Mutating a minibinder against a bacterial gamma carbonic anhydrase family protein

The binder covers a surface of this bacterial gamma carbonic anhydrase family protein where loops from the start of the chain lie beside helices from its end. The binder is a 70-residue miniprotein, and each variant is made from, and compared with, the current lead. All structures and binding effects described here are computed, not measured.

Target sequence: MILEYQGKFPKLDPSVFVANTATIVGDVEIGYGSSVWFGAVIRGDFKQIRIGEKVSIQDNCVLHIDRVRSPIVIGNEVTVGHRAVLHGCKIGNLCLIGMGSVVMDDVKIGDECIIAGGSLVPPGTEIPARTLVMGIPAKPRREITEEDLKMIKAGVEEYYHLSRNYLLHSINPYSLKEVLDGKK

Starting binder: MKEKTEWFNKAVILSEDRELFATVQLKVSDKGVSFKIKKAKDNKGNKVTKEELKIIKDQVSKDINRALNQ

The predicted pose of the binder on its target:
């Protein structure tokens, strides 16, 4: 479901896959080759959300902003893993935001970072480029290796191709049938 | 009954190195199902040709017909 809010309608590149159960509201822009998966909520109703190219916002993610905190900015080639919560943060390029993690207001994540699954990054944290962080609260554990970058890039490419397959069959027979059955 | 509007993005593969992408507006009402192509481009950001737009429309029509026959 894609909704206008206060005169602002989400601006999605035509190459972006959006699952039929995803919700995108208001001041949101999403670049080439990105994808938004089932049950994800991206709500740009306080401040803007800007998502670059080849970014996957995976199943049941929540992207929202506090009225008085930073907008969300996500660079290119970023994986936002299943059930991640992003609230008012900035994320660089080639990052992996692990499944079930929480990235809180005014967090700044440099390029080529990994937020381990299930981690909580407290408000205002600044994570320099090429850092793996883990835990509750998240702490730096090590630098990113070439093997880590290879894994990040492989995951990005996997979701890019997966999203293209979904775009080839974008009309869901069940969803169309629900619309027709509910037209009364 | 009230007209219901949905939109979705659609890809069409023409060749190994040429893909088309389109934003499709779908409208469902008492009168049936119709659609418009709101914008379209290829995988390099260029405008699609009239022939390519027809291919996109034909594929969207096939997808709708397949969905209605499920």
């Amino acid at each position: 479901m894609i909704l206008e809010y206060q005169g602002k309608f989400p601006k999605l590149d035509p190459s972006v896959f959006v699952a039929n159960t995803a919700t995108i509201v208001g001041d949101v822009e999403i670049g080439y080759g990105s994808s938004v998966w089932f049950g994800a909520v991206i709500r740009g109703d306080f401040k803007q959300i800007r998502i670059g190219e080849k970014v996957s916002i995976q199943d049941n993610c929540v992207l929202h902003i506090d009225r008085v905190r930073s907008p969300i900015v996500i660079g290119n080639e970023v994986t936002v893993g299943h059930r991640a919560v992003l609230h008012g943060c900035k994320i660089g390029n080639l990052c992996l935001i692990g499944m079930g993690s929480v990235v809180m207001d005014d967090v700044k994540i440099g390029d080529e970072c990994i937020i381990a699954g299930g981690s909580l990054v407290p408000p205002g944290t600044e994570i320099p480029a090429r850092t793996l962080v883990m835990g509750i609260p998240a702490k730096p554990r090590r630098e990113i290796t070439e093997e880590d970058l290879k894994m990040i890039k492989a995951g990005v490419e996997e979701y890019y191709h997966l999203s293209r397959n979904y775009l080839l069959h974008s009309i869901n027979p069940y969803s169309l049938k629900e619309v027709l059955d509910g037209k009364k | 009954m009230k007209e219901k509007t949905e939109w979705f993005n659609k890809a069409v593969i023409l060749s190994e190195d040429r893909e088309l992408f389109a934003t499709v507006q779908l409208k469902v009402s008492d009168k049936g199902v119709s659609f418009k192509i709101k914008k379209a481009k290829d995988n390099k950001g260029n405008k699609v040709t009239k022939e390519e737009l027809k291919i996109i429309k034909d594929q969207v029509s096939k997808d709708i017909n397949r969905a209605l026959n499920q």

Predicted binding after F21Y remains comparable, so the lead is unchanged. Phe21, on the binder's second strand, rests against the target's Pro14, Ser15, Tyr32 and Leu167. Tyrosine keeps these contacts except Tyr32, while the binder's Glu19 loses its salt bridge to the target's Arg164. The site appears to tolerate a hydroxyl on the ring.

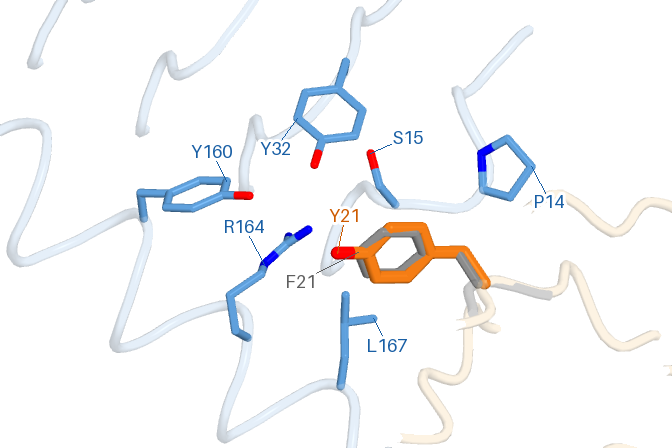
F21Y near the target's Pro14, Tyr32 and Leu167, with the old side chain gray, the new one orange and target residues blue. Only one of the repeated predictions is pictured each time, with dashes for its possible hydrogen bonds; the text counts only contacts that most of the models share.

For A11L+T23K, the computation gives weaker binding, with no reliable placement of the binder. Ala11, on the first strand, touches the target's Leu167 and forms a backbone hydrogen bond with it, whereas Thr23, on the second, only grazes the target's Pro14. Leucine may crowd the backbone pairing, although the lysine could also be responsible.

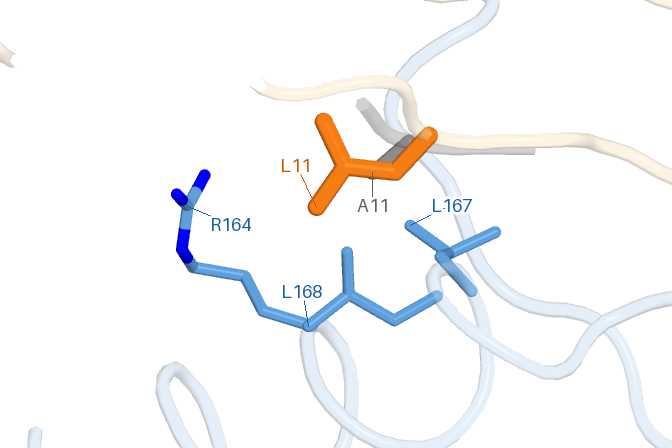
A11L with the target's Arg164, Leu167 and Leu168.

Between the current lead and M1D+S29Q, neither is predicted to bind better, and the lead stays. Neither position contacts the target steadily, before or after mutation. Elsewhere, the binder's Lys10 stops packing against the target's Leu168, at no apparent cost.

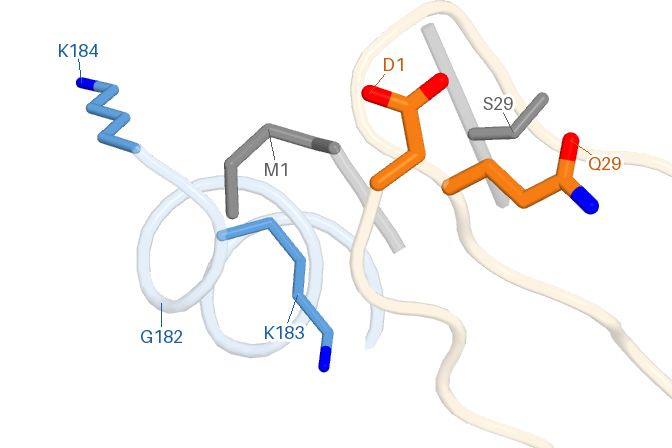
M1D+S29Q with the target's Gly182, Lys183 and Lys184.

N9I+V28E shows a loss in predicted affinity, and its docking becomes uncertain. In the lead, Asn9 on the first strand hydrogen-bonds to the target backbone at Asp13, Pro14 and Val16, which an isoleucine side chain cannot do. Glutamate replaces the second strand's Val28 with a charge facing the target's hydrophobic Val179 and Leu180. Either change could explain the loss.

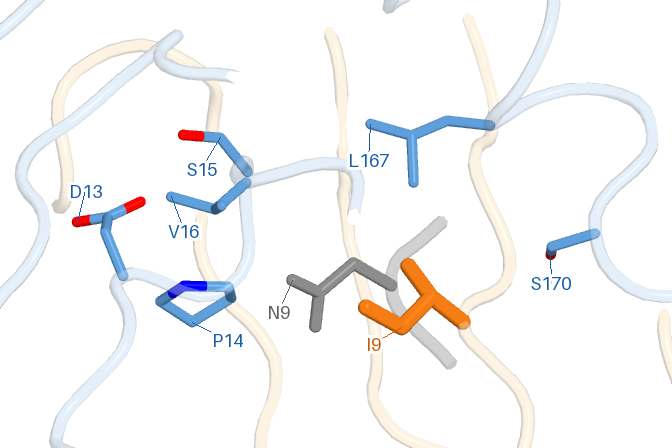
N9I with the target's Asp13, Pro14, Val16 and Ser170.

With W7Y+A11P, the modelled complex weakens and has no well-defined arrangement. The binder's Trp7 lies against the target's Phe9, and tyrosine offers a smaller ring. Proline lacks an amide hydrogen and fits strands poorly, so it may disrupt the backbone bond from position 11 to the target's Leu167.

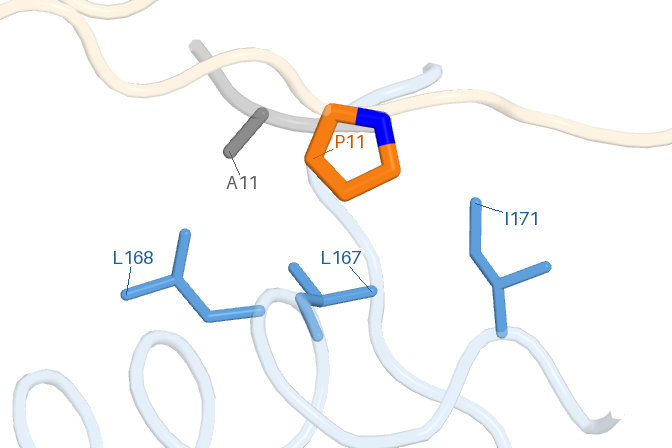
A11P with the target's Leu167, Leu168 and Ile171.

Predicted binding improves after W7Y+F8Y, which becomes the current lead. Tyr7 keeps the contact with the target's Phe9, suggesting that proline was the difficulty in the previous variant. Where Phe8 lay on the target's Ser170 and Ile171, Tyr8 meets Pro173, and aromatic rings generally stack well on proline. The binder's Lys4 also gains a salt bridge to Glu178 and its Phe21 reaches Arg164, while its Lys10 slips off Leu168. Neither tyrosine can be credited alone.

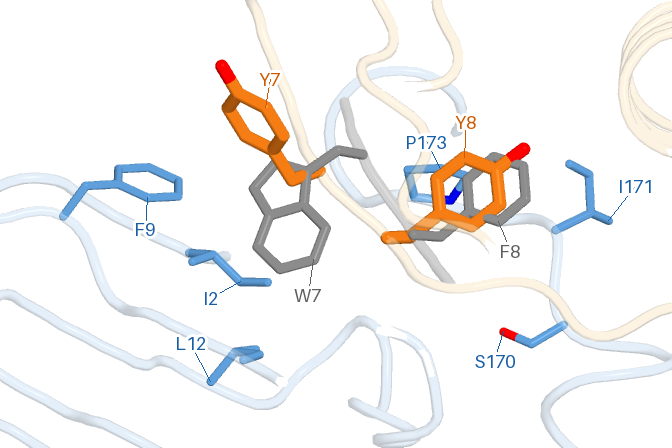
W7Y+F8Y with the target's Phe9, Ser170, Ile171 and Pro173.

Computed binding for E6K+K39Y is much weaker, and no dependable complex emerges. In the lead, Glu6 on the first strand sits against the target's Pro173, hydrogen-bonding to the backbone of Tyr174 and Ser175 and to the serine side chain. A carboxylate suits the exposed amides at the start of this helix, whereas lysine cannot accept hydrogen bonds. The third strand's Lys39, which leans on the target's Pro14, changes too, so the cause is not isolated.

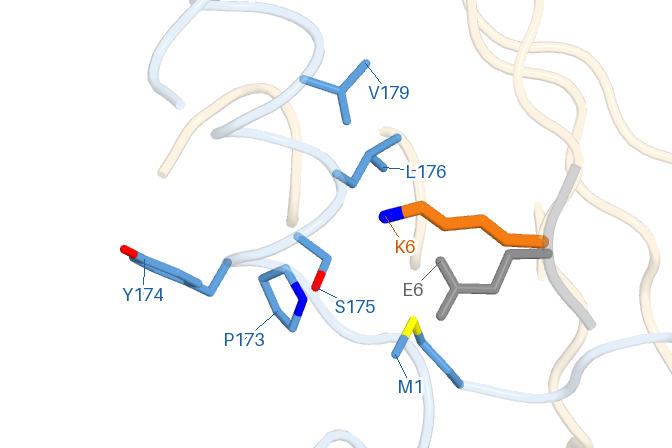
E6K with the target's Pro173, Tyr174 and Ser175.

Of the current lead and K4I+A67R, the better predicted binder is the variant, which takes over. On the first strand, Ile4 gives up the lysine's salt bridge to the target's Glu178 but packs against that residue and Ser175. On the binder's helix, Ala67 scarcely reaches the target, whereas the longer arginine hydrogen-bonds to Asn172 and lies along Leu176. Added packing at either position may outweigh the lost charge pair.

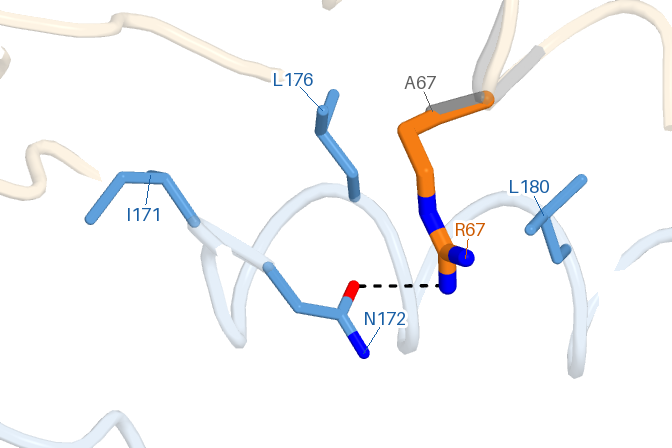
A67R with the target's Ile171, Asn172 and Leu176.

F21Q brings a large loss in predicted affinity, leaving the binder without a credible position. Since tyrosine is tolerated here, the likely problem is removal of the ring that covers the target's Pro14 and Leu167. A flexible, polar glutamine offers little comparable surface.

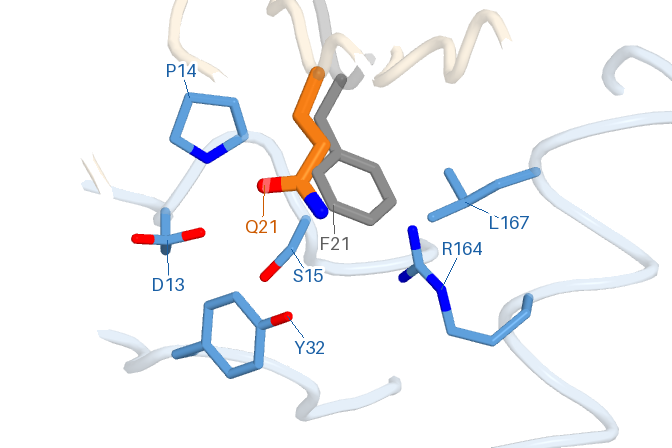
F21Q with the target's Pro14, Ser15, Tyr32 and Leu167.

Owing to L68M, the modelled complex weakens. Leu68, on the binder's helix, rests on the target's Val179, but methionine meets Leu180 instead, and the binder's Ile4 loses touch with Glu178. Both side chains are hydrophobic, so leucine's branched shape may simply fit better.

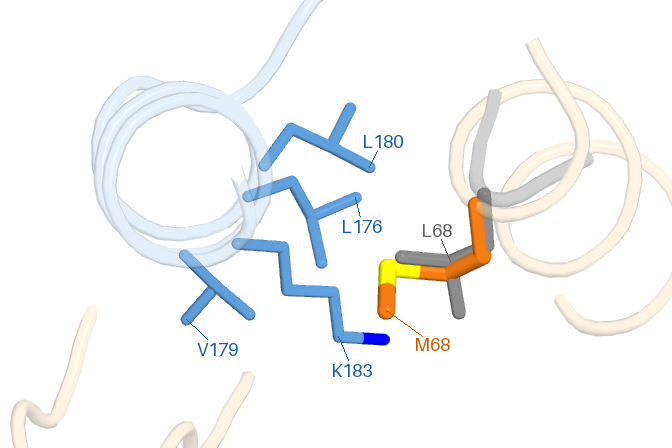
L68M with the target's Leu176, Val179 and Leu180.

Predicted binding deteriorates sharply after F21K, and the binding mode is unresolved. Lysine removes the ring from the target's Pro14 and Leu167 and brings a positive charge near its Arg164. Because neutral glutamine also fares badly, the missing ring is the simpler explanation.

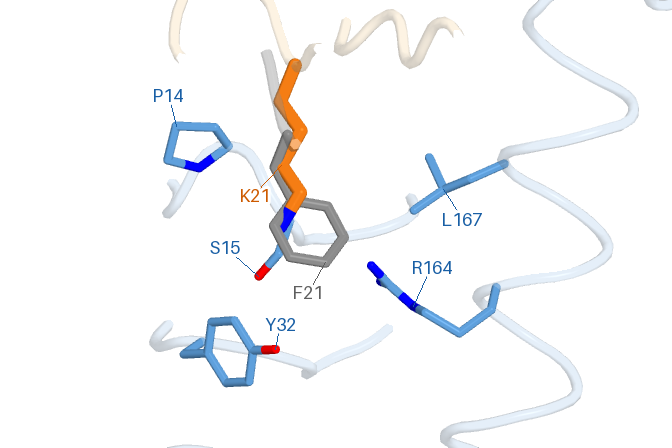
F21K with the target's Pro14, Tyr32, Arg164 and Leu167.

For E6N+K10Q, computed binding is far weaker, with no trustworthy docking. Asparagine is shorter than Glu6 and uncharged, so it may not sustain the hydrogen bonds to the target's Tyr174 and Ser175. The binder's Lys10 also bonds to the backbone of the target's Leu168, and its replacement could contribute.

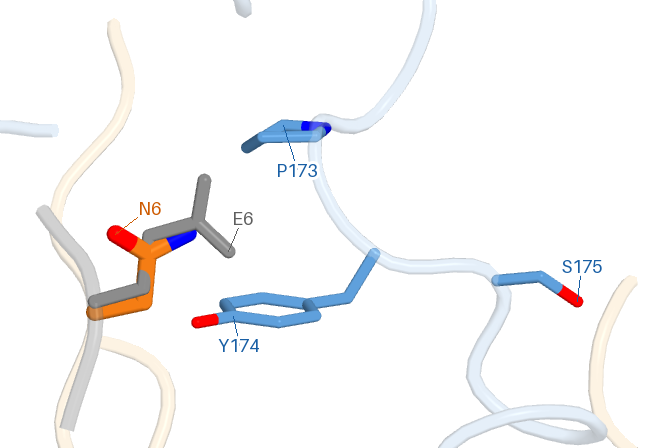
E6N with the target's Pro173, Tyr174 and Ser175.

Between the current lead and F21S+K41F, the prediction strongly favors the lead, and the variant cannot be placed with confidence. Serine is too small to replace the ring at position 21. Phenylalanine cannot make the salt bridge from Lys41, on the third strand, to the target's Asp13. The other substitutions at position 21 suggest that losing the ring could suffice.

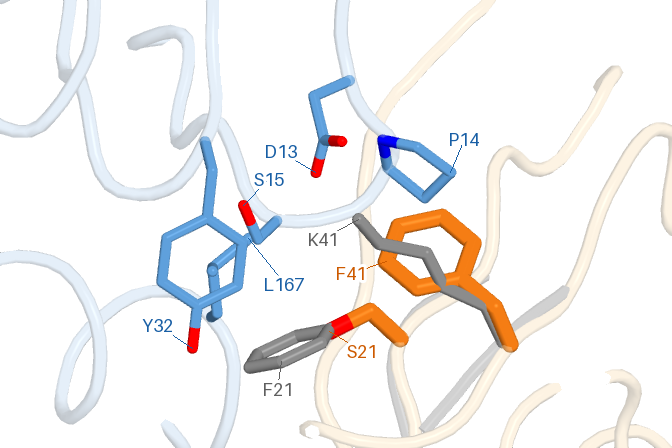
F21S+K41F laid onto the earlier design's pose, with the target's Asp13, Pro14, Tyr32 and Leu167.

A11V+R67T shows a large loss in predicted affinity and no settled orientation on the target. Valine adds bulk where Ala11 fits against the target's Leu167 and Leu168. Threonine is probably too short to reproduce Arg67's contacts with the target's Asn172 and Leu176. The two effects cannot be separated.

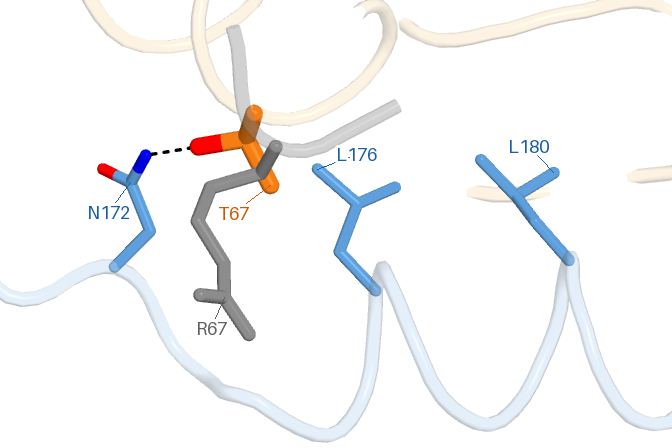
R67T with the target's Asn172, Leu176 and Leu180.

With I13R, the modelled complex strengthens, and the variant becomes the lead. Arg13, on the first strand, packs against the target's Leu168 as isoleucine does, while the binder's Arg67 loses its hydrogen bond to Asn172. These contacts do not explain the gain.

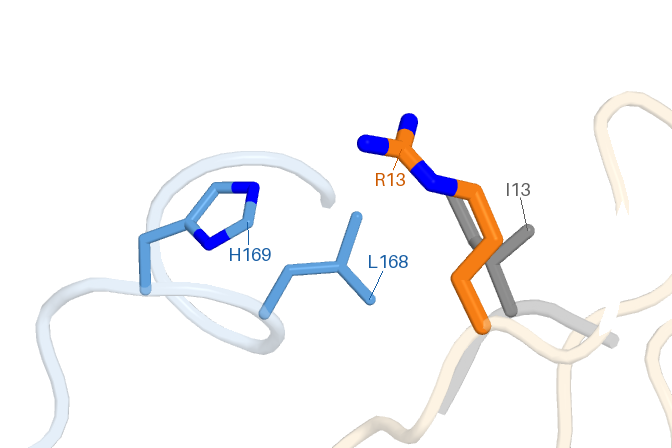
I13R with the target's Leu168 and His169.

The best design overall carries K4I+W7Y+F8Y+I13R+A67R. It is predicted to bind far better than the starting binder, through a confidently modelled interface in which Arg67 now bonds to the backbone of the target's Ile171.

Final binder: MKEITEYYNKAVRLSEDRELFATVQLKVSDKGVSFKIKKAKDNKGNKVTKEELKIIKDQVSKDINRRLNQ

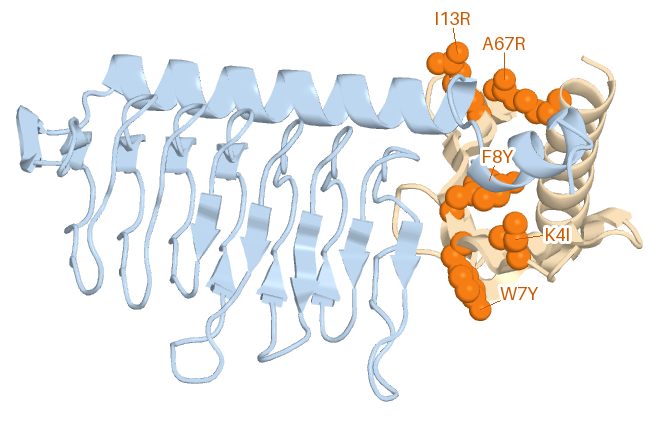
The final complex, with the target pale blue, the binder pale orange and side chains that differ from the start as orange spheres.

The predictions favor an aromatic ring at binder position 21, over the target's Pro14 and Leu167, and a first strand that hydrogen-bonds to the target backbone through Glu6, Asn9, Lys10 and Ala11. They also favor leucine at 68 against Val179, arginine at 13 against Leu168, and two pairs: tyrosines at 7 and 8 against Phe9 and Pro173, and Ile4 with Arg67 along the target's last helix. Glutamine or lysine at 21 and methionine at 68 are best avoided. Evidence from paired mutations, which is less certain, also argues against bulk or proline at 11, a charge at 28, and replacing Glu6, Asn9 or the Lys41 that pairs with the target's Asp13.